Scientist: The target is a MarR family transcriptional regulator from Comamonadaceae: MTNIESIQKLIPITENALKVRDWERSNLPIEQSALALDLFLVIAYNTIKSKPLTLKLLFHTIDFSEAGIRKHLKRLLADGWCSLEGAEHDKRLRLVVAQPKMLNALTNYSEILKDAFGNKAQTV

The starting binder is a nanobody, numbered sequentially along its chain: QVQLVETGGGLVQPGGSLRLSCTASGFISDDKALTWYRQAPGKQRELVAVILLGVGITNYTDSVRGRFTISRDNTKNMVYLQMNSLKPEDTAVYYCNVFLSSSWGQGTQVTVSS

Predicted complex (target, then binder):
Amino acid sequence: MTNIESIQKLIPITENALKVRDWERSNLPIEQSALALDLFLVIAYNTIKSKPLTLKLLFHTIDFSEAGIRKHLKRLLADGWCSLEGAEHDKRLRLVVAQPKMLNALTNYSEILKDAFGNKAQTV
Amino acid sequence: QVQLVETGGGLVQPGGSLRLSCTASGFISDDKALTWYRQAPGKQRELVAVILLGVGITNYTDSVRGRFTISRDNTKNMVYLQMNSLKPEDTAVYYCNVFLSSSWGQGTQVTVSS
């Protein structure tokens, strides 16, 4: 009885996790790739902190191969999710900056996560 | 924390221009991104322009790129949105905010109509 009741309390949390995965697939440019999700989050986070990363630091920050990162970054650039911007005082530096499209997706993602795991994790 | 007040909206004909102002109640540190959003009736709020205060980089959604310009004055208490070549689809309430802040101002109505 107790083990069945404990498992049944996991059902709504797991359903919400599946809903979050479905939302990510439909709304984020991640192609069901953990690398692409990390890349999305790192680019967006550093943009909103007004400290966008250089390409060199991006490759260092994301724990995947440079070839894999370049593949997904090329797609994000081509589809307008982010851009390479020159630094104001050094145009040779190429900073990876989230475009408004990516920032909107981050805002919606944050709301989905709050709905799925915020106060509901306490009240199943 | 910092309150932001939007002004400068109004009624304008297609092809016209408006300049919106975003006035902050206090200092906004350079580790922030300042944004303009808009919300048309029956639609979700849409980010249209951003300025990264620490590096001065600006970006725009595709629908306004080349027509709208976000800028900051030297006191860092004011952010502007210059809107040129306005179209009826730009009709919305416009809001400025620090990105991811949950504190929204009243907004300023922009109506583009002949």

Where does it sit?

Colleague: Against the target's helical residues T47 to K49, P100 and L103, the loop carrying S50 and P52, and strand residues E85 and V97. All structures and outcomes here are computed predictions, and real binding may differ. Each step is compared with the incumbent, the best design so far.

Scientist: Does L53→P/F99→V, in CDR2 and CDR3, make this a better binder?

Colleague: No, it is predicted to be far worse, with no reliable pose. Binder L53 makes a backbone hydrogen bond to target S50, and F99 rests on target I48, L103 and L106. Proline lacks a backbone NH and valine has less reach, so either could be responsible.

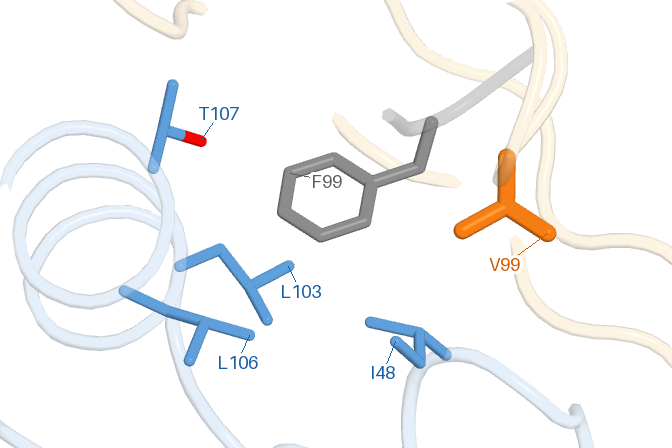
F99→V near target I48, L103, L106 and T107, with the variant overlaid on the earlier pose, the old side chain gray, the new one orange and the target blue. The close-ups each come from a single predicted structure, whose polar contacts are dashed; the text goes by what most predictions agree on, which may be fewer bonds.

Scientist: What happens to binding with D31→E in CDR1?

Colleague: It is predicted to deteriorate. Aspartate forms a salt bridge with target K49, whereas glutamate, one carbon longer, pairs with target K51. The charge stays matched, so the contacts don't clearly explain the drop.

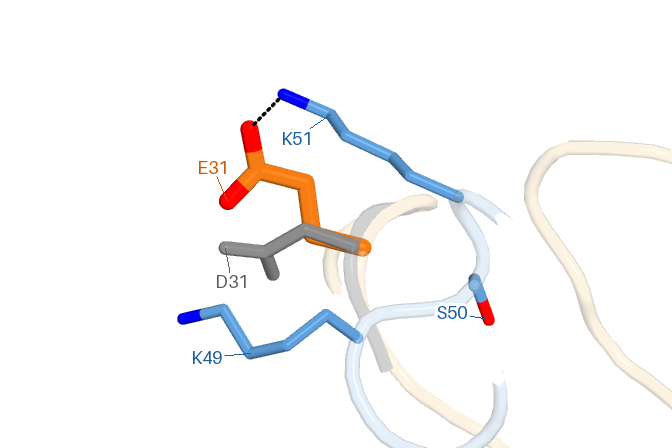
D31→E beside target K49, S50 and K51.

Scientist: Would you expect F99→I to loosen the binder's hold?

Colleague: No, the modelled hold tightens, and this becomes the incumbent. Isoleucine keeps target I48 and L103 but gives up L106. Target S50 gains a backbone hydrogen bond from binder G54 and loses one from K32. A smaller hydrophobic side chain may let the loops settle better.

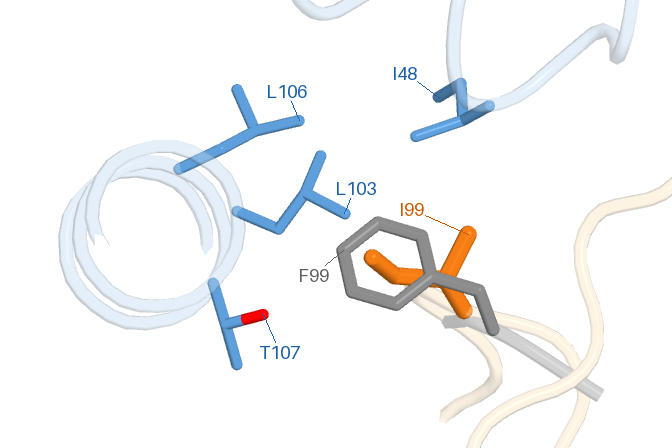
F99→I among target I48, L103, L106 and T107.

Scientist: With I99 in place, does D31→E make a better binder?

Colleague: No, a far worse one in the prediction. The salt bridge again moves from target K49 to K51, and binder A33 also loses contact with target I48. That hints at a displaced CDR1, though it hardly accounts for so large a fall.

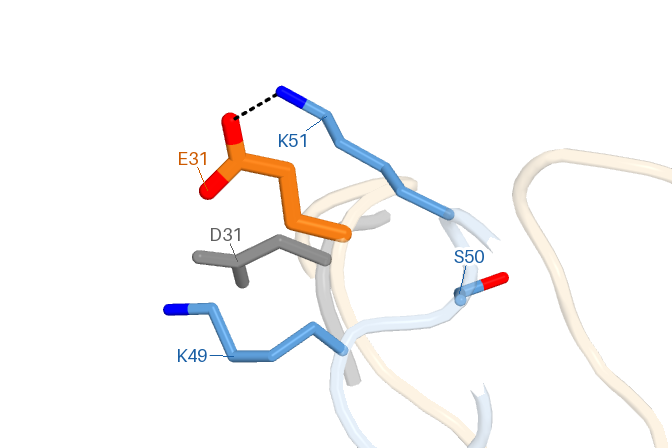
D31→E with target K49, S50 and K51.

Scientist: How does binding respond to V50→G in CDR2?

Colleague: Predicted binding weakens. Valine lies against target L103, while glycine makes no lasting contact. Binder A33 and L100 also lose target I48 and T107, respectively. Binder K32 regains its bond to target S50, and binder N59 switches its hydrogen bond from target Q99 to the A98 backbone. Removing the side chain may leave a hollow that unsettles its surroundings.

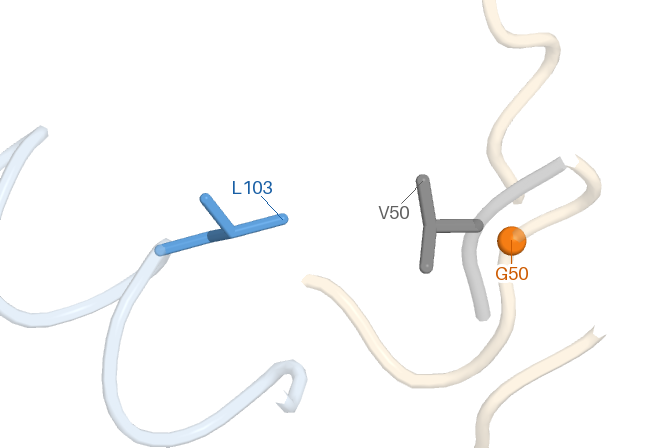
V50→G opposite target L103.

Scientist: Would L52→F, also in CDR2, loosen the hold?

Colleague: Yes, the predicted loss is large, and no dependable pose emerges. Leucine nestles among target T47, S50 and P52. Phenylalanine is also hydrophobic, but its broad, rigid ring probably doesn't fit there.

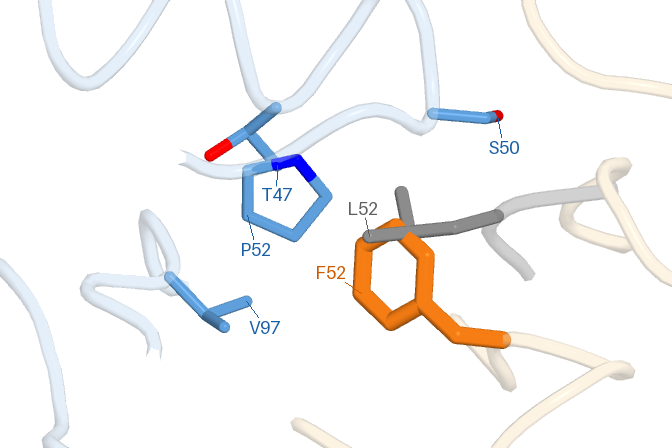
L52→F near target T47, S50, P52 and V97.

Scientist: Does N59→V/S102→D, in CDR2 and CDR3, make a better binder?

Colleague: Yes, it is predicted to, and both mutations enter the incumbent. Valine gives up asparagine's hydrogen bond to target Q99 but still lies against Q99 and P100. Binder position 102 has no stable contact before or after. Binder K32 recovers its bond to target S50, while binder D31 loses its salt bridge and A33 and V50 lose their packing. Valine may suit the nonpolar ring of P100, but the contacts don't explain the gain, and neither mutation can take sole credit.

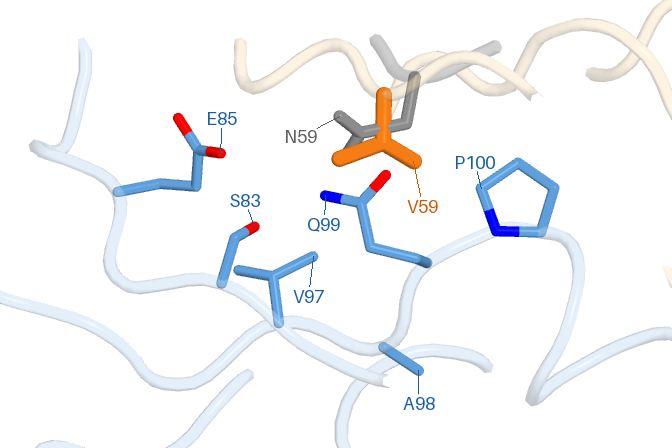
N59→V beside target E85, V97, Q99 and P100.

Scientist: What happens to binding with D31→E/L52→W?

Colleague: It is expected to deteriorate sharply. Binder residue 31 goes from grazing target K49 and S50 to a backbone hydrogen bond with S50. Tryptophan keeps target T47 and V97, trades P52 for S50 and bonds to the T47 backbone. Meanwhile binder K32, L53 and G54 all lose their backbone bonds to S50. As with phenylalanine, I suspect the ring's bulk, though the glutamate may contribute.

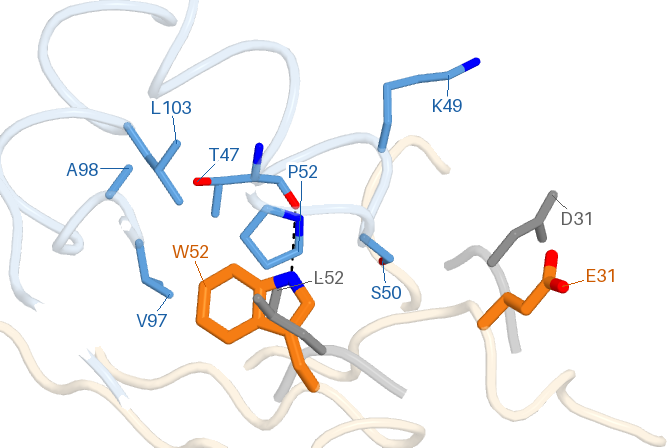
L52→W and D31→E around target T47, K49, S50, P52 and V97.

Scientist: Would you expect V59→Y/I99→L to loosen the hold?

Colleague: Yes, greatly, according to the model, which cannot place the binder with confidence. In the incumbent, V59 meets target Q99 and P100, and I99 meets target I48 and L103. Tyrosine adds a large ring and leucine moves the branch point, so either could spoil the fit.

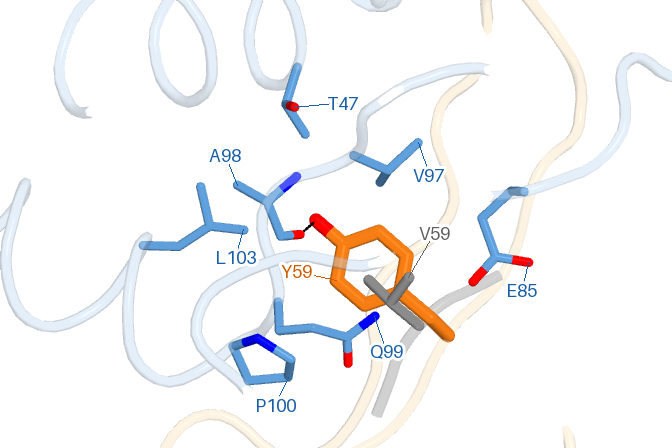
V59→Y near target E85, V97, Q99 and P100.

Scientist: Does D31→E alone make this incumbent a better binder?

Colleague: No, it is predicted to be no different, so aspartate stays. D31 only brushes target K49 and S50 here, while glutamate forms a salt bridge with target K51. The added ion pair brings no evident benefit.

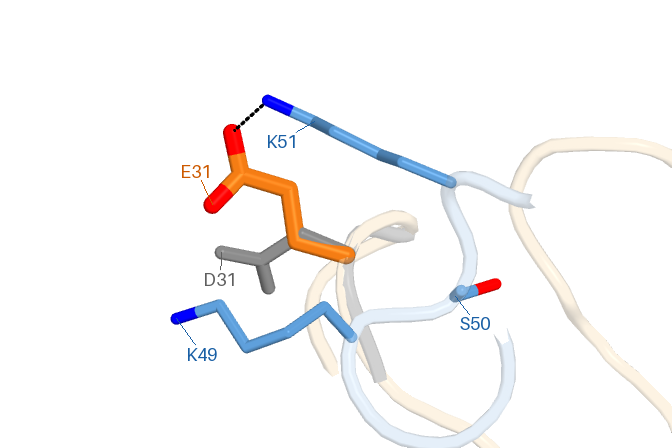
D31→E next to target K49, S50 and K51.

Scientist: What does G54→K in CDR2 do to binding?

Colleague: Predicted binding stays level, and glycine remains. The backbone hydrogen bond to target S50 survives. Lysine lies against target K51, putting like charges close together, and binder V55 picks up target L95. Extra packing may offset the repulsion, or both may matter little.

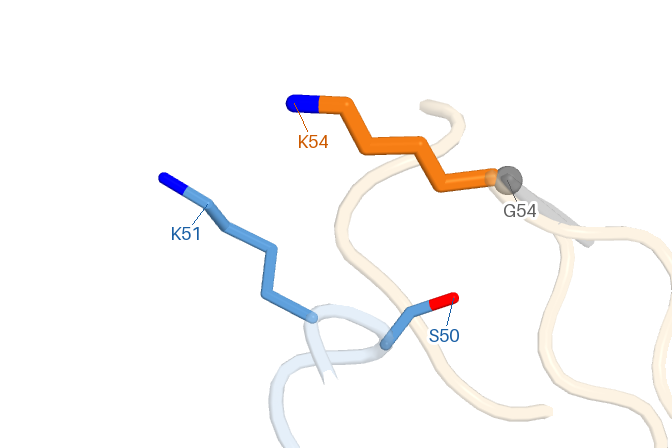
G54→K beside target S50 and K51.

Scientist: Would K32→S in CDR1 loosen the hold?

Colleague: No, the computed hold is about the same, and the incumbent stands. Serine makes the backbone hydrogen bond to target S50 just as lysine does, which suggests that the long, charged side chain is dispensable.

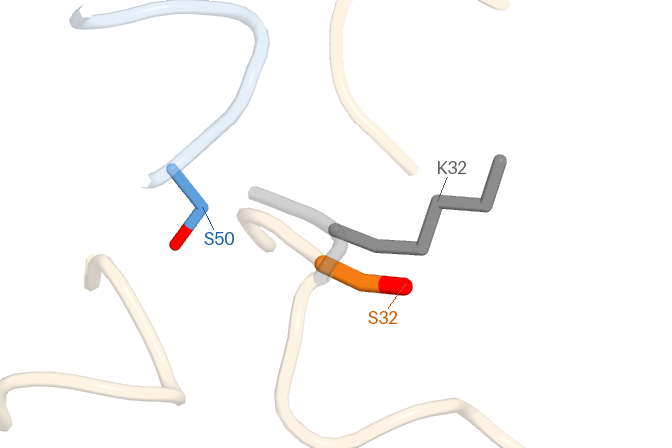
K32→S near target S50.

Scientist: Does G54→Q make a better binder?

Colleague: No, the prediction is essentially unchanged, so it isn't kept. Glutamine preserves the backbone bond to target S50 and adds no contact. Together with lysine, it suggests that this position works through its main chain and has room for a flexible side chain.

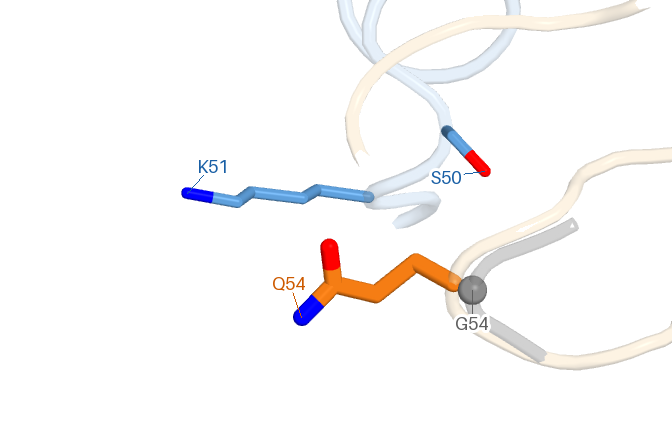
G54→Q beside target S50 and K51.

Scientist: What happens to binding with K32→T?

Colleague: It is predicted to improve, giving a new incumbent. Threonine loses the backbone bond to target S50 and only skims I48, K49 and S50. However, binder D31 regains its salt bridge with target K49, and binder V50 returns to target L103. Serine removes the positive charge without this gain, so threonine's branched shape may help by positioning CDR1.

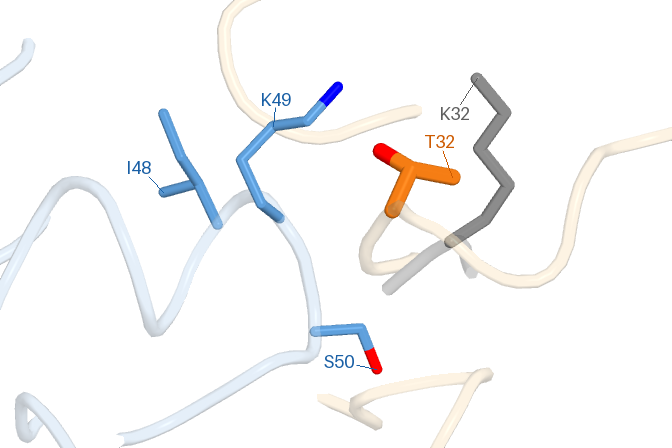
K32→T near target I48, K49 and S50.

Scientist: With T32 present, would you expect D31→E to loosen the hold?

Colleague: No, the modelled hold is about level, and aspartate stays. The salt bridge shifts from target K49 to K51 once more, this time without apparent cost. Losing the K49 pairing therefore can't by itself explain the earlier drops, and the effect seems to depend on the rest of the binder.

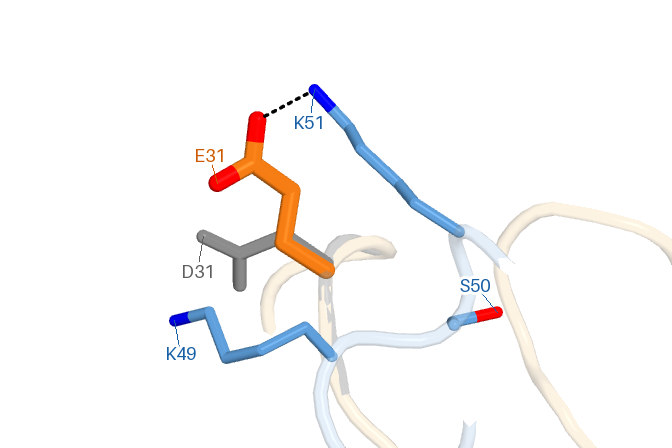
D31→E alongside target K49, S50 and K51.

Scientist: Does G54→V/D102→Y make a better binder?

Colleague: No, a worse one is predicted. Valine keeps the backbone bond to target S50 and also presses against it. Binder position 102 goes from grazing target K114 to grazing S110 and E111. New backbone hydrogen bonds join binder L47 to target N104 and binder V55 to target E88, so the contacts don't account for the loss. Valine could strain the turn, or the lost negative charge could matter.

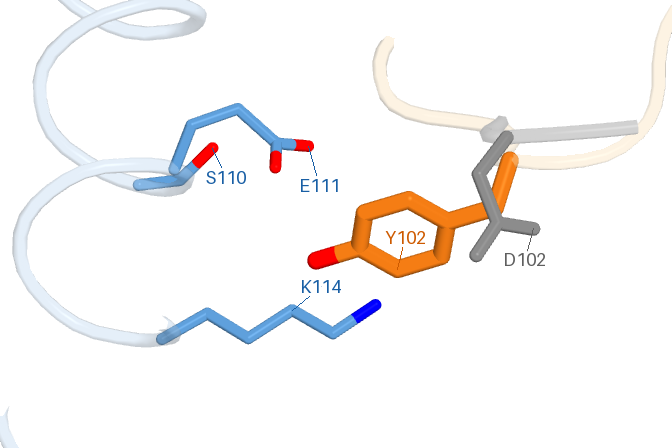
D102→Y near target S110, E111 and K114.

Scientist: What happens to binding with V59→H?

Colleague: Predicted binding falls steeply. Histidine keeps target Q99 and P100, reaches E85 and hydrogen-bonds to Q99. Binder T32 and Y37 gain bonds to target S50 and T107, respectively. But packing is lost between binder L47 and target L103, binder L52 and target P52, and binder T61 and target P100. The ring probably shifts the binder off its nonpolar contacts, which would also fit the result with tyrosine.

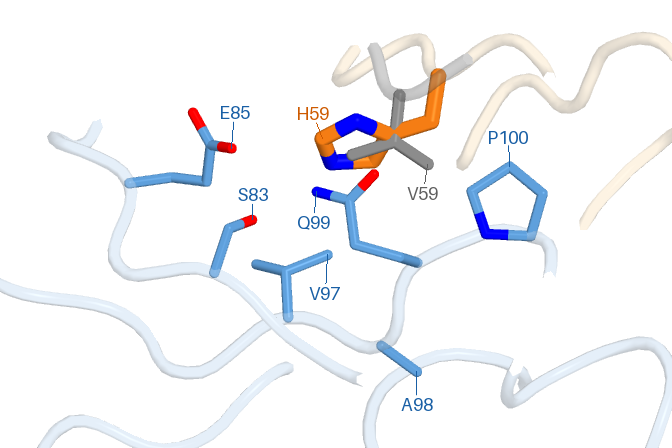
V59→H among target E85, V97, Q99 and P100.

Scientist: Which design is best overall?

Colleague: The one carrying K32→T/N59→V/F99→I/S102→D. It is predicted to bind far better than the start, with a confidently modelled interface: QVQLVETGGGLVQPGGSLRLSCTASGFISDDTALTWYRQAPGKQRELVAVILLGVGITVYTDSVRGRFTISRDNTKNMVYLQMNSLKPEDTAVYYCNVILSDSWGQGTQVTVSS

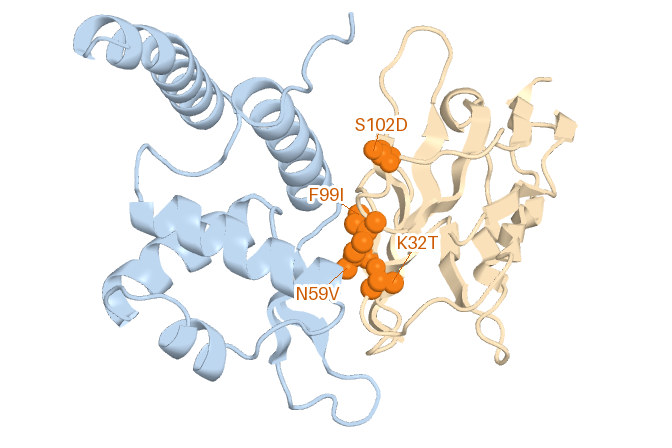
The whole final complex, with the target pale blue, the binder pale orange and the side chains that differ from the start as orange spheres.

Scientist: So what does this target want from a binder?

Colleague: The predictions favor compact aliphatic side chains over the nonpolar surface. Binder L52 fits among target T47, S50 and P52, binder V59 covers target Q99 and P100, and binder V50 and framework L47 meet target L103. In CDR3, I99 and L100 cover target I48, with isoleucine preferred to phenylalanine at 99. Binder V55 on target P52 and I57 on target E85 and V97 extend the packing, though neither is varied here.

On the polar side, the favored design bonds to target S50 through the backbone at binder L53 and G54, pairs binder D31 with target K49, and bonds framework R65 to target Q99. Threonine is preferred at binder position 32, while 54 tolerates lysine or glutamine. D102 comes along with V59, and its own value is unclear.

The predictions argue against rings at binder positions 52 and 59, glycine at 50, and glutamate at 31, which is level at best. Proline at 53, valine at 54, valine or leucine at 99 and tyrosine at 102 are suspect, but appear only in paired mutations. An extra hydrogen bond or salt bridge seems to count for less here than a side chain of the right size and shape.